The target was a malic enzyme-like NAD(P)-binding protein from Achromobacter, possibly a single domain of it: MKIPVFHDDQHGTAITVSAAFINGLKVVGKDIKQVKVVTSGAGAAALACLDLMVDLGLPLENVWVTDIEGVVYEGRTVLMDPDKARFAQKTDARKLAEVIEGADVFLGLSAGGVLKPEMVAAMGPRPLILALANPTPEIL

The starting design was a 64-residue minibinder: MIEEYEYKGYKIKLFEDDDDDDEYASIEIELPNGDILPVIFFRKYVKNLEEAANQMIDTFEELL

Modelled complex:
Amino acid sequence: MKIPVFHDDQHGTAITVSAAFINGLKVVGKDIKQVKVVTSGAGAAALACLDLMVDLGLPLENVWVTDIEGVVYEGRTVLMDPDKARFAQKTDARKLAEVIEGADVFLGLSAGGVLKPEMVAAMGPRPLILALANPTPEIL
Amino acid sequence: MIEEYEYKGYKIKLFEDDDDDDEYASIEIELPNGDILPVIFFRKYVKNLEEAANQMIDTFEELL
């Protein structure tokens, strides 16, 4: 497959986030094949990051995408497109707060400030948090 | 911010939160295009923040 070369910021972002993800997992002592990843953001750059992480070994079934309409679930019709639909999960969950429970990794791939302290407390042990565009999470 | 330095041309900033037993730490890497990449985790799981940050840069270059 030919690597897109016309948008260095999108390609560089995906590589950068993936490198931080891989090494962050080493820091917290977790296996890429066993972690639950929750994202806030489903734009083109965010989905490119997730695609590369999946190529590097993250199981697609372990990825939970959210956007302004909540969880990207199988059968959702609002604010959907084919690229986003590839990450749709079969679930009754609808809100970020529901899928963050037990999550190993949070990726802030849109507007900052969505991850609250109680959400961090609900994550699994040794959590890893990556923020892309505005990196100051609302963690105390 | 506890430290700011360069590694292989990348600007790195290290931060610690210090209020609780489970202090957060973060590593911020400024890329050549100006993007900032922060990685946040509990401080106690890392003995050497500088070494961890440098490894992230090395991995980034391997993926290029």
């Amino acid at each position: 497959m030919k690597i897109p070369v016309f948008h260095d910021d999108q390609h560089g972002t995906a590589i950068t986030v993936s490198a931080a993800f891989i090494n962050g997992l080493k820091v917290v002592g977790k296996d890429i094949k066993q972690v639950k990843v929750v994202t806030s953001g489903a734009g083109a750059a965010a989905l490119a990051c997730l695609d590369l992480m999946v190529d590097l070994g993250l199981p697609l079934e372990n990825v939970w995408v959210t956007d302004i309409e909540g969880v990207v679930y199988e059968g959702r019709t609002v604010l959907m497109d084919p690229d986003k639909a590839r990450f749709a999960q079969k679930t009754d969950a609808r809100k970020l707060a529901e899928v963050i429970e037990g999550a190993d990794v949070f990726l802030g791939l849109s507007a900052g400030g969505v991850l609250k302290p109680e959400m961090v407390a609900a994550m699994g042990p040794r959590p890893l948090i990556l923020a892309l565009a505005n990196p100051t999470p609302e963690i105390l | 911010m506890i430290e700011e330095y360069e590694y292989k041309g990348y600007k790195i900033k290290l931060f610690e939160d210090d209020d609780d037993d489970d202090e957060y730490a973060s590593i911020e890497i400024e890329l050549p295009n100006g993007d900032i990449l922060p990685v946040i985790f509990f401080r106690k799981y890392v003995k050497n923040l500088e070494e961890a940050a440098n490894q992230m840069i090395d991995t980034f270059e391997e993926l290029l």

The site combined a helical face of the target, running from Ile15 to Val27, with a strand comprising Leu128 to Ala133. The binder's fourth strand lay alongside this strand, its Ile40 forming a backbone hydrogen bond with target Ile129, while its helix set Met56, Thr59, Phe60 and Leu63 against the helical face. All structures and outcomes described here were computed, not measured.

## Trial 1: Leu37Trp

Owing to Leu37Trp, the complex was predicted to weaken relative to the starting design. Leu37, on the binder's fourth strand, had rested against target Thr16 and Val17. With tryptophan there, the binder could not be placed reliably, perhaps because the indole was too large for the space beside the target helix.

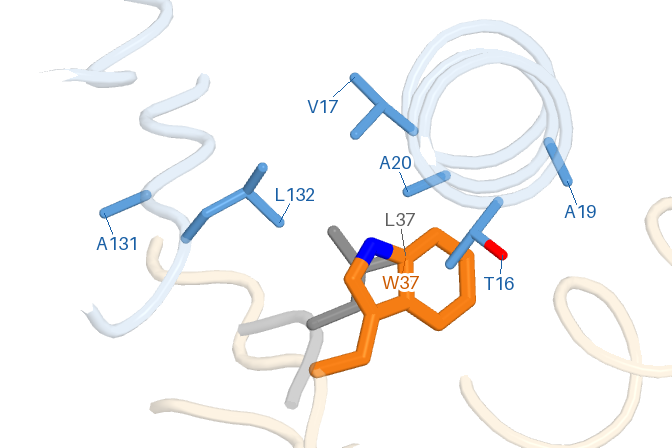
Leu37Trp near target Thr16 and Val17, with the old side chain in gray, the new one in orange and target residues in blue. In every panel, a dashed line is a polar contact in that particular model; the text goes by what most predictions agree on, which may be fewer bonds.

## Trial 2: Phe41Val + Leu63Phe

Modeling suggested that Phe41Val + Leu63Phe loosened binding relative to the starting design. Binder Phe41 had met target Val27 and Leu128, while binder Leu63 had nestled among target Ile15, Ser18, Ala19 and Leu56. No dependable arrangement emerged. Lost nonpolar surface on the strand or crowding at the helix could each have been responsible.

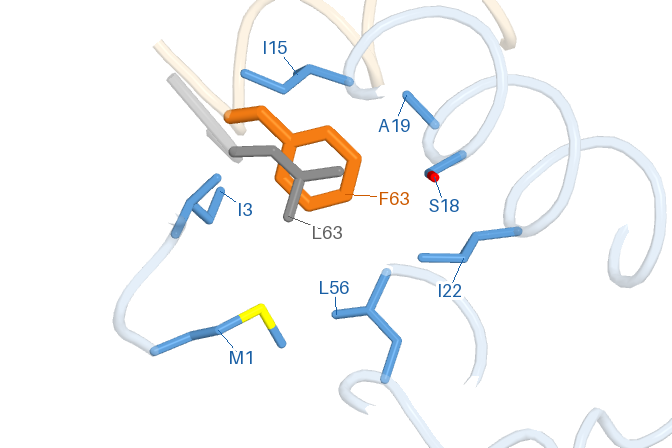
Leu63Phe among target Ile15, Ser18, Ala19 and Leu56.

## Trial 3: Phe42Asp + Thr59Ile

The prediction for Phe42Asp + Thr59Ile was a loss of binding, with the binder's position left uncertain. Aspartate put a charge where the fourth-strand phenylalanine had covered target Pro127. In the binder's helix, isoleucine removed the hydroxyl of Thr59, a residue that had touched target Ala19 and hydrogen-bonded to target Asn23. Either change could have been costly.

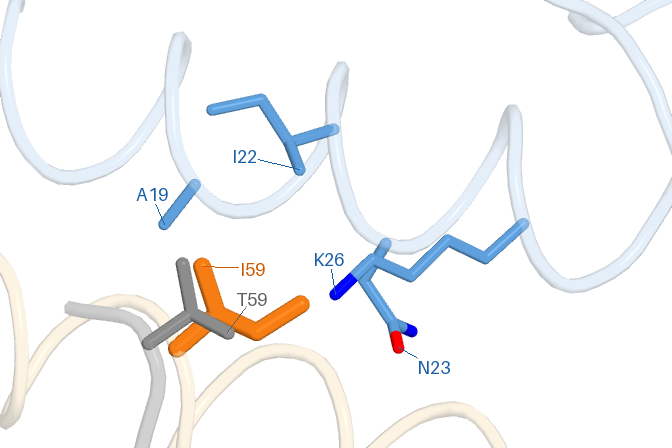
Thr59Ile beside target Ala19 and Asn23.

## Trial 4: Val39Tyr

With Val39Tyr in place, predicted binding was weaker than for the starting design. The valine, midway along the binder's fourth strand, had lain against target Leu130, whereas the variant yielded no trustworthy complex. A long, polar-tipped ring probably fitted poorly where a compact branched side chain had sat.

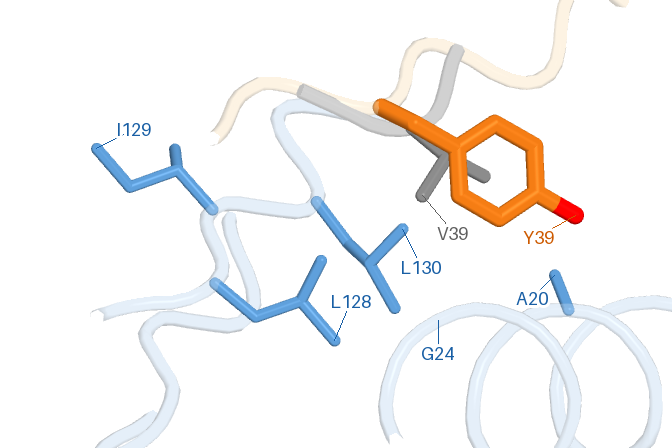
Val39Tyr near target Ala20, Gly24 and Leu130.

## Trial 5: Ala52Thr

In this binder, Ala52Thr did not appreciably alter predicted binding. The helix alanine had only grazed target Val27, and the larger threonine made fuller contact with it. That extra contact brought no evident benefit, and the change was not kept.

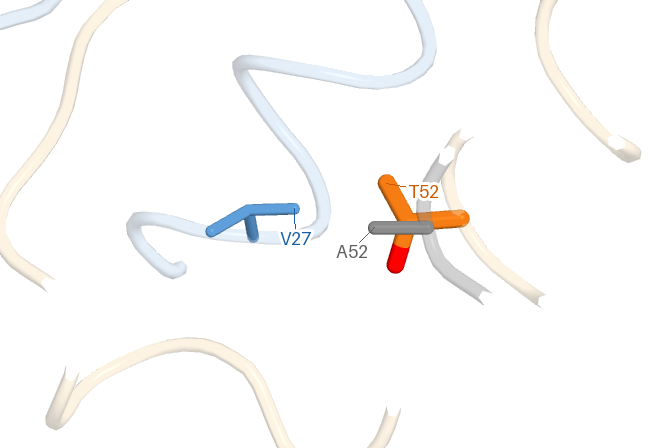
Ala52Thr beside target Val27.

## Trial 6: Ile36Trp + Ile40Tyr + Met56Leu + Thr59Asn

The Ile36Trp + Ile40Tyr + Met56Leu + Thr59Asn variant seemed, in the model, to bind less strongly than the starting design. On the binder's strand, Ile36 had brushed target Ala131 and Leu132, and Ile40 had paired with target Ile129. On its helix, Met56 and Thr59 had both engaged target Asn23. The variant could not be docked with confidence. Bulky rings may have disturbed the strand pairing, but no single change could be blamed.

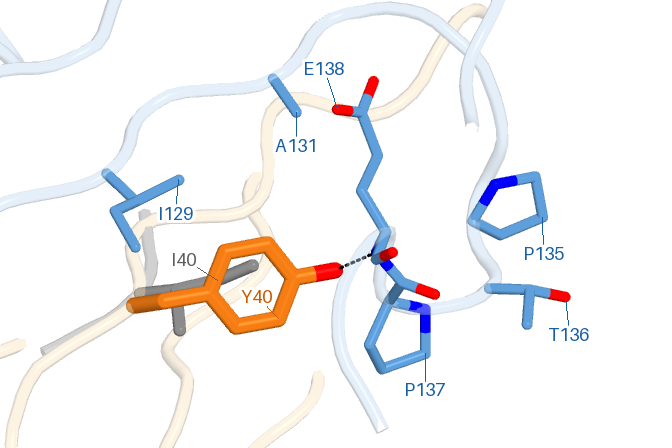
Ile40Tyr near target Ile129, Ala131 and Pro135.

## Trial 7: Leu37Glu

Owing to Leu37Glu, the modeled complex weakened and had no well-defined geometry. Glutamate would have brought a carboxylate against target Thr16 and Val17, where leucine had offered hydrocarbon. Together with the tryptophan result, this suggested that binder position 37 needed both nonpolar character and moderate size.

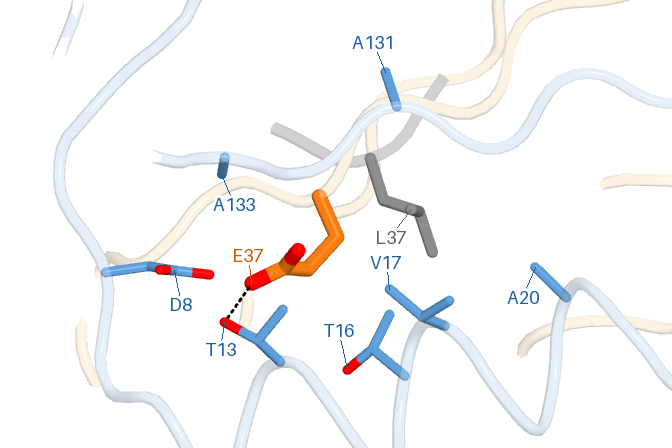
Leu37Glu near target Thr16, Val17 and Ala20.

## Trial 8: Leu31Gly

The modeled complex suggested that Leu31Gly left binding essentially unchanged. This third-strand position lost its contact with target Thr16, and the binder shifted. Binder Pro38 moved from target Ala131 to target Thr16 and Val17, and the backbone bond from binder Ile40 to target Ile129 gave way to one from binder Val39 to target Ala131. The new contacts may have offset the losses. Leucine was retained.

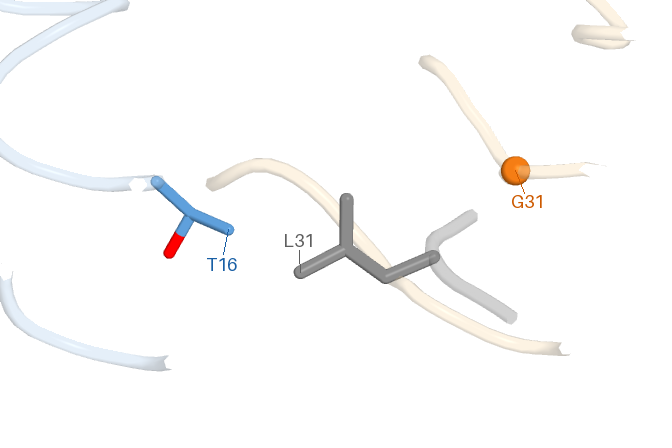
Leu31Gly beside target Thr16.

## Trial 9: Tyr24Val + Leu31Asp + Gln55Glu + Thr59Ile

For Tyr24Val + Leu31Asp + Gln55Glu + Thr59Ile, the computed result was a loss of binding, without a credible placement. The binder's third strand gave up a ring that had contacted target Val120 and Ile139, and acquired a charge where it had met target Thr16. In its helix, Gln55 had skimmed target Asn23, and the hydrogen-bonding Thr59 was again replaced. The four effects could not be separated.

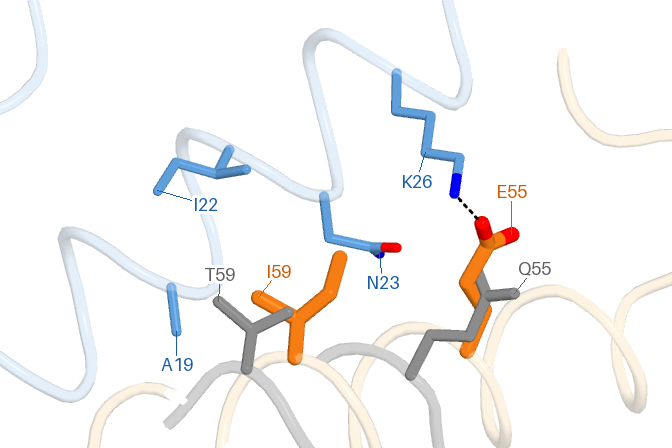
Thr59Ile and Gln55Glu near target Ala19, Asn23 and Lys26.

## Trial 10: Phe41Tyr + Tyr45Met + Val46Met + Phe60Ala

With Phe41Tyr + Tyr45Met + Val46Met + Phe60Ala in place, predicted binding was about the same as for the starting design, although the binder sat differently. Where binder Phe41 had met target Val27 and Leu128, tyrosine formed a backbone bond with target Ala131 and lay against target Leu132, Ala133 and Asn134.

Binder position 45 left target Arg126 for a faint contact with target Val27, which binder position 46 continued to touch. Binder Ala60 only just reached target Ile15 and Ala19, whereas phenylalanine had covered target Ile15 and Thr16. One arrangement had apparently been traded for a comparable one, and none of the changes was kept.

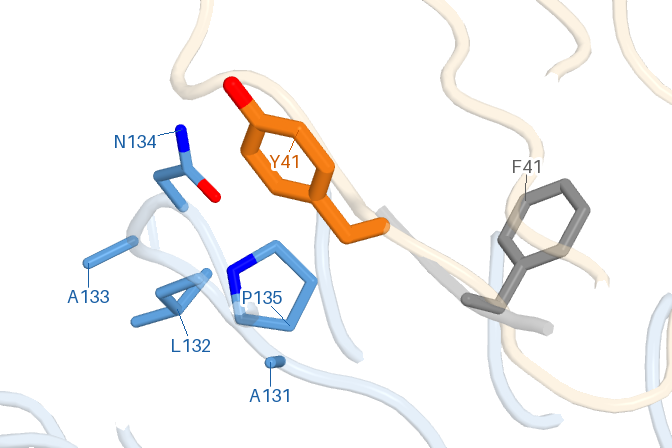
Phe41Tyr near target Ala131 to Pro135, with the old binder superimposed on the new pose.

## Trial 11: Lys13Arg + Tyr24Phe

In this binder, Lys13Arg + Tyr24Phe reduced predicted binding and left the docking uncertain. Lys13, on the binder's second strand, had made no lasting contact, while binder Tyr24 had leaned on target Val120 and Ile139. Both changes were conservative, preserving the charge and the ring respectively, and the contacts did not explain the loss.

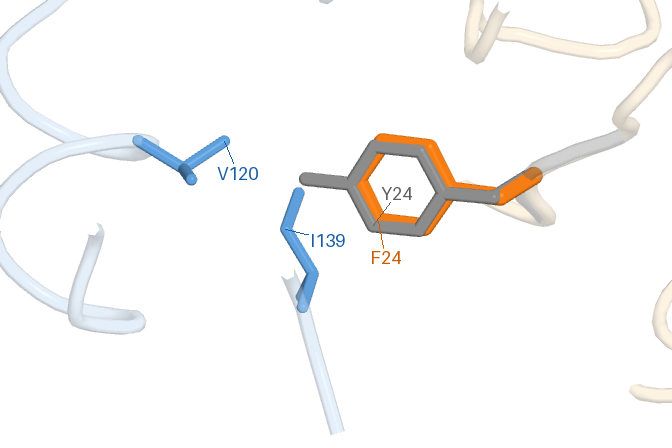
Tyr24Phe beside target Val120 and Ile139.

## Trial 12: Lys11Pro + Leu63Met

The Lys11Pro + Leu63Met variant was predicted to bind far more strongly than the starting design, and it became the best design so far. Position 11, on the binder's second strand, had no persistent target contact before or after. Near the end of the binder's helix, leucine had touched target Ile15, Ser18, Ala19 and Leu56, whereas methionine kept target Ala19 and reached target Leu52.

A flexible, unbranched side chain may have suited this nonpolar surface better. Proline could also have acted through the binder's own conformation, so the credit belonged to the pair.

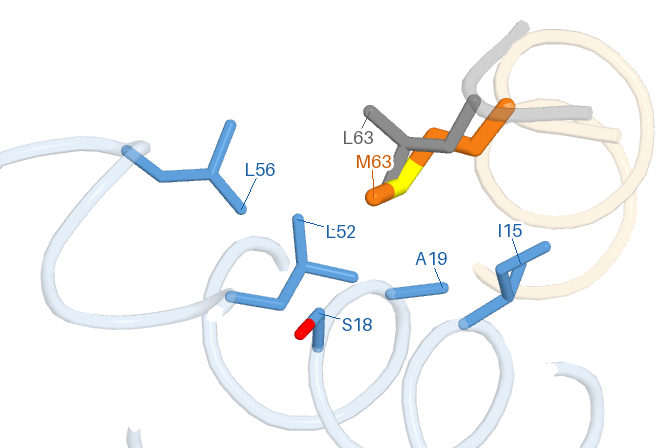
Leu63Met among target Ile15, Ala19, Leu52 and Leu56.

## Trial 13: Leu64Pro

Owing to Leu64Pro, the complex was predicted to be far weaker than with the best design so far. The binder's last residue had rested on target Ile15, which proline scarcely reached, although binder Tyr24 gained contact with target Val120. Lacking an amide hydrogen, proline may also have distorted the end of the adjoining helix.

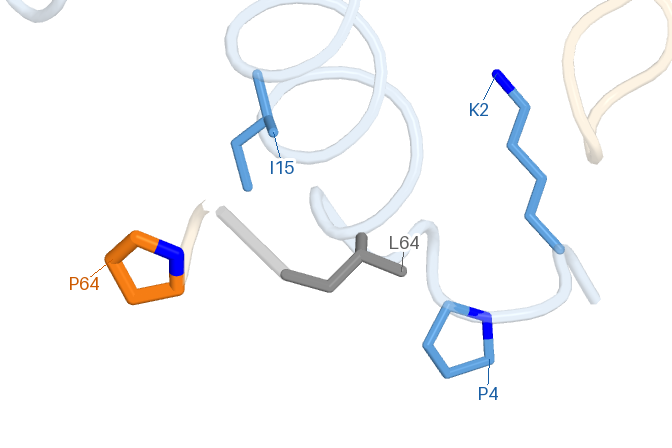
Leu64Pro near target Lys2, Pro4 and Ile15.

## Trial 14: Pro38Thr

The modeled complex suggested that Pro38Thr greatly tightened binding over the best design so far, and the change was carried forward. In that design, binder Pro38 had both pressed against target Ala131 and formed a backbone hydrogen bond with it. Threonine kept only the bond, and a new backbone bond joined binder Ile36 to target Ala133.

Threonine favors extended strands, whereas proline tends to interrupt them, so longer and more regular pairing was a plausible cause. Binder Met63 lost its contact with target Leu52, which was therefore apparently dispensable.

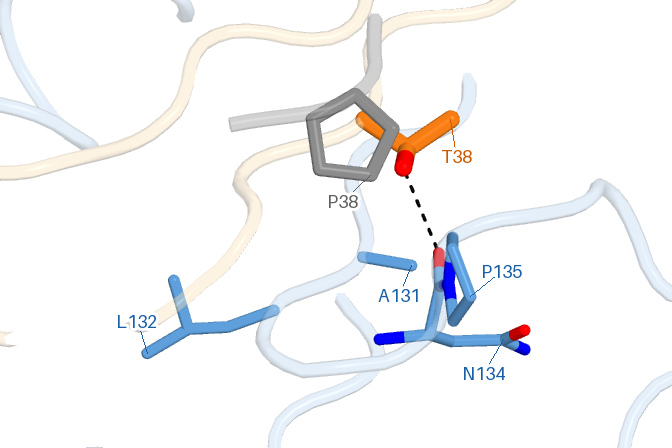
Pro38Thr beside target Ala131 and Leu132.

## Trial 15: Gln55Asp

The prediction for Gln55Asp was no real change in binding from the best design so far. Both side chains made only glancing contact from the binder's helix to target Asn23, consistent with a peripheral position that tolerated charge. Elsewhere, binder Leu37 lost contact with target Thr16. Glutamine was retained.

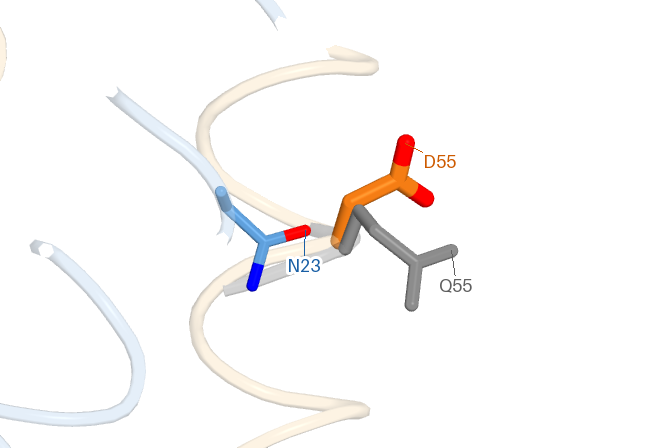
Gln55Asp beside target Asn23.

## Trial 16: Glu28Asp + Gln55Glu

With Glu28Asp + Gln55Glu in place, computed binding was about the same as for the best design so far. Third-strand position 28 did not engage the target with either acid, and binder Glu55 still only brushed target Asn23. A new contact between binder Asp35 and target Asn134 brought no clear advantage, and neither change was kept.

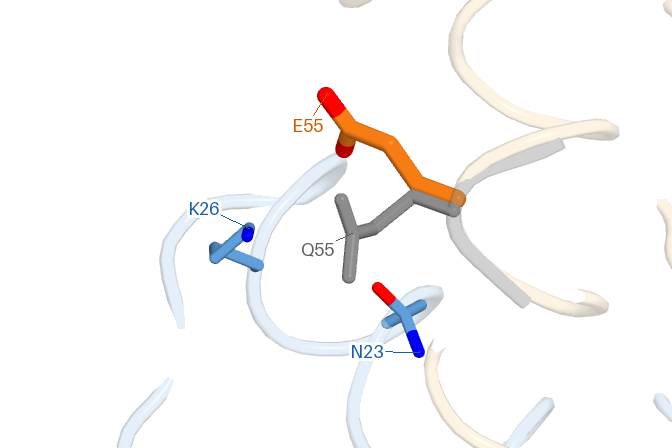
Gln55Glu near target Asn23 and Lys26.

## Trial 17: Ile2Thr + Asp35Ser + Phe60Met + Leu64Gln

In this binder, Ile2Thr + Asp35Ser + Phe60Met + Leu64Gln boosted predicted binding, and all four changes entered the best design so far. First-strand position 2 remained outside the interface. Binder Ser35 kept the aspartate's contact with target Leu132, and binder Gln64 kept the leucine's contact with target Ile15. Binder Met60 lay on target Thr16 and Ala19, where phenylalanine had met target Ile15 and Thr16. Elsewhere, binder Phe41 gained target Val28, and binder Leu37 lost target Thr16.

Removing a charge beside a nonpolar residue may have helped, as may a more adaptable side chain between the helices, but neither was tested alone.

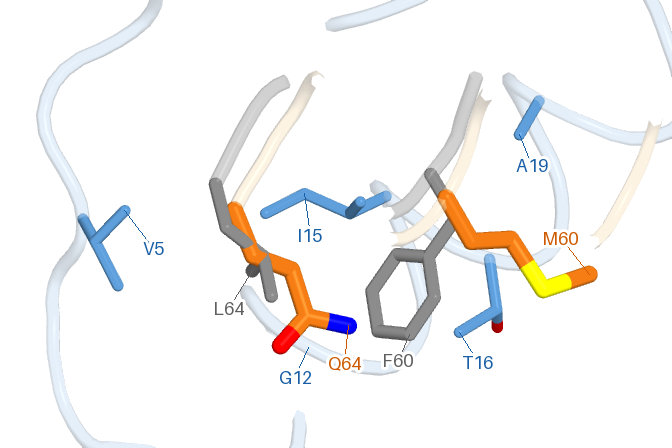
Phe60Met and Leu64Gln near target Ile15, Thr16 and Ala19.

## Trial 18: Asp22Asn

The Asp22Asn variant appeared, in the model, to bind about as strongly as the best design so far. Neither residue in this binder loop held a stable contact with the target, which probably explained why the charge mattered little. The contact between binder Phe41 and target Val28 lapsed, and the change was not adopted.

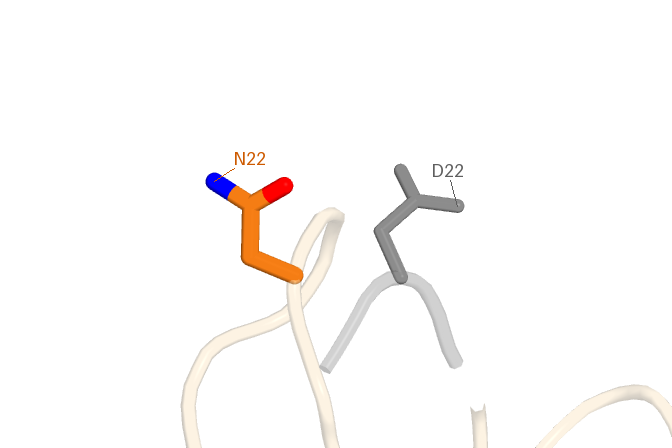
Asp22Asn, with no target residue close enough to be drawn.

## The final design and the target's preferences

The best design overall came from trial 17 and was predicted to bind far more strongly than the starting design, through a confidently modeled interface. It carried Ile2Thr + Lys11Pro + Asp35Ser + Pro38Thr + Phe60Met + Leu63Met + Leu64Gln.

Its sequence was: MTEEYEYKGYPIKLFEDDDDDDEYASIEIELPNGSILTVIFFRKYVKNLEEAANQMIDTMEEMQ

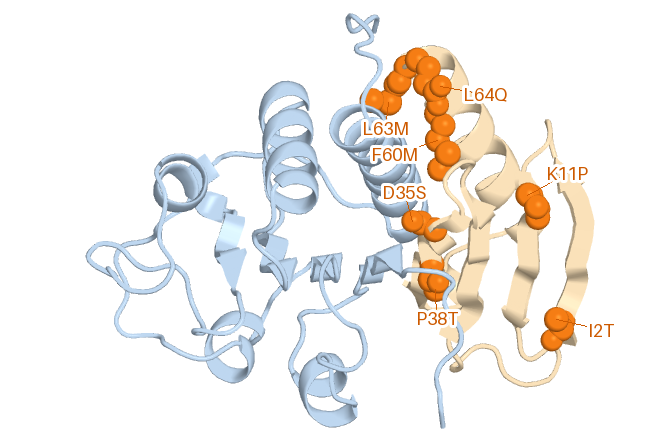
The final complex, with the target in pale blue, the binder in pale orange and side chains that differ from the start as orange spheres.

The predictions favored a binder strand that paired with the target's, through backbone bonds from binder Ile36, Thr38 and Ile40 to target Ala133, Ala131 and Ile129, respectively. Along this strand they preferred threonine to proline at position 38, and modest aliphatic side chains at positions 37 and 39. Aromatic binder residues Tyr24, Phe41, Phe42 and Tyr45 covered target Val120, Val27, Pro127 and Arg126 in turn, although none was varied alone.

Against the target's helical face, the favored binder offered flexible methionines at positions 56, 60 and 63, with Thr59 hydrogen-bonded to target Asn23. Every variant lacking that threonine fared worse, but these helix preferences all rested on combined changes. Binder positions 22, 28, 52 and 55 tolerated the substitutions tried, and position 64 accommodated leucine or glutamine. The predictions argued most clearly against bulky rings at positions 37 and 39, a negative charge at 37, and proline at 38 or 64.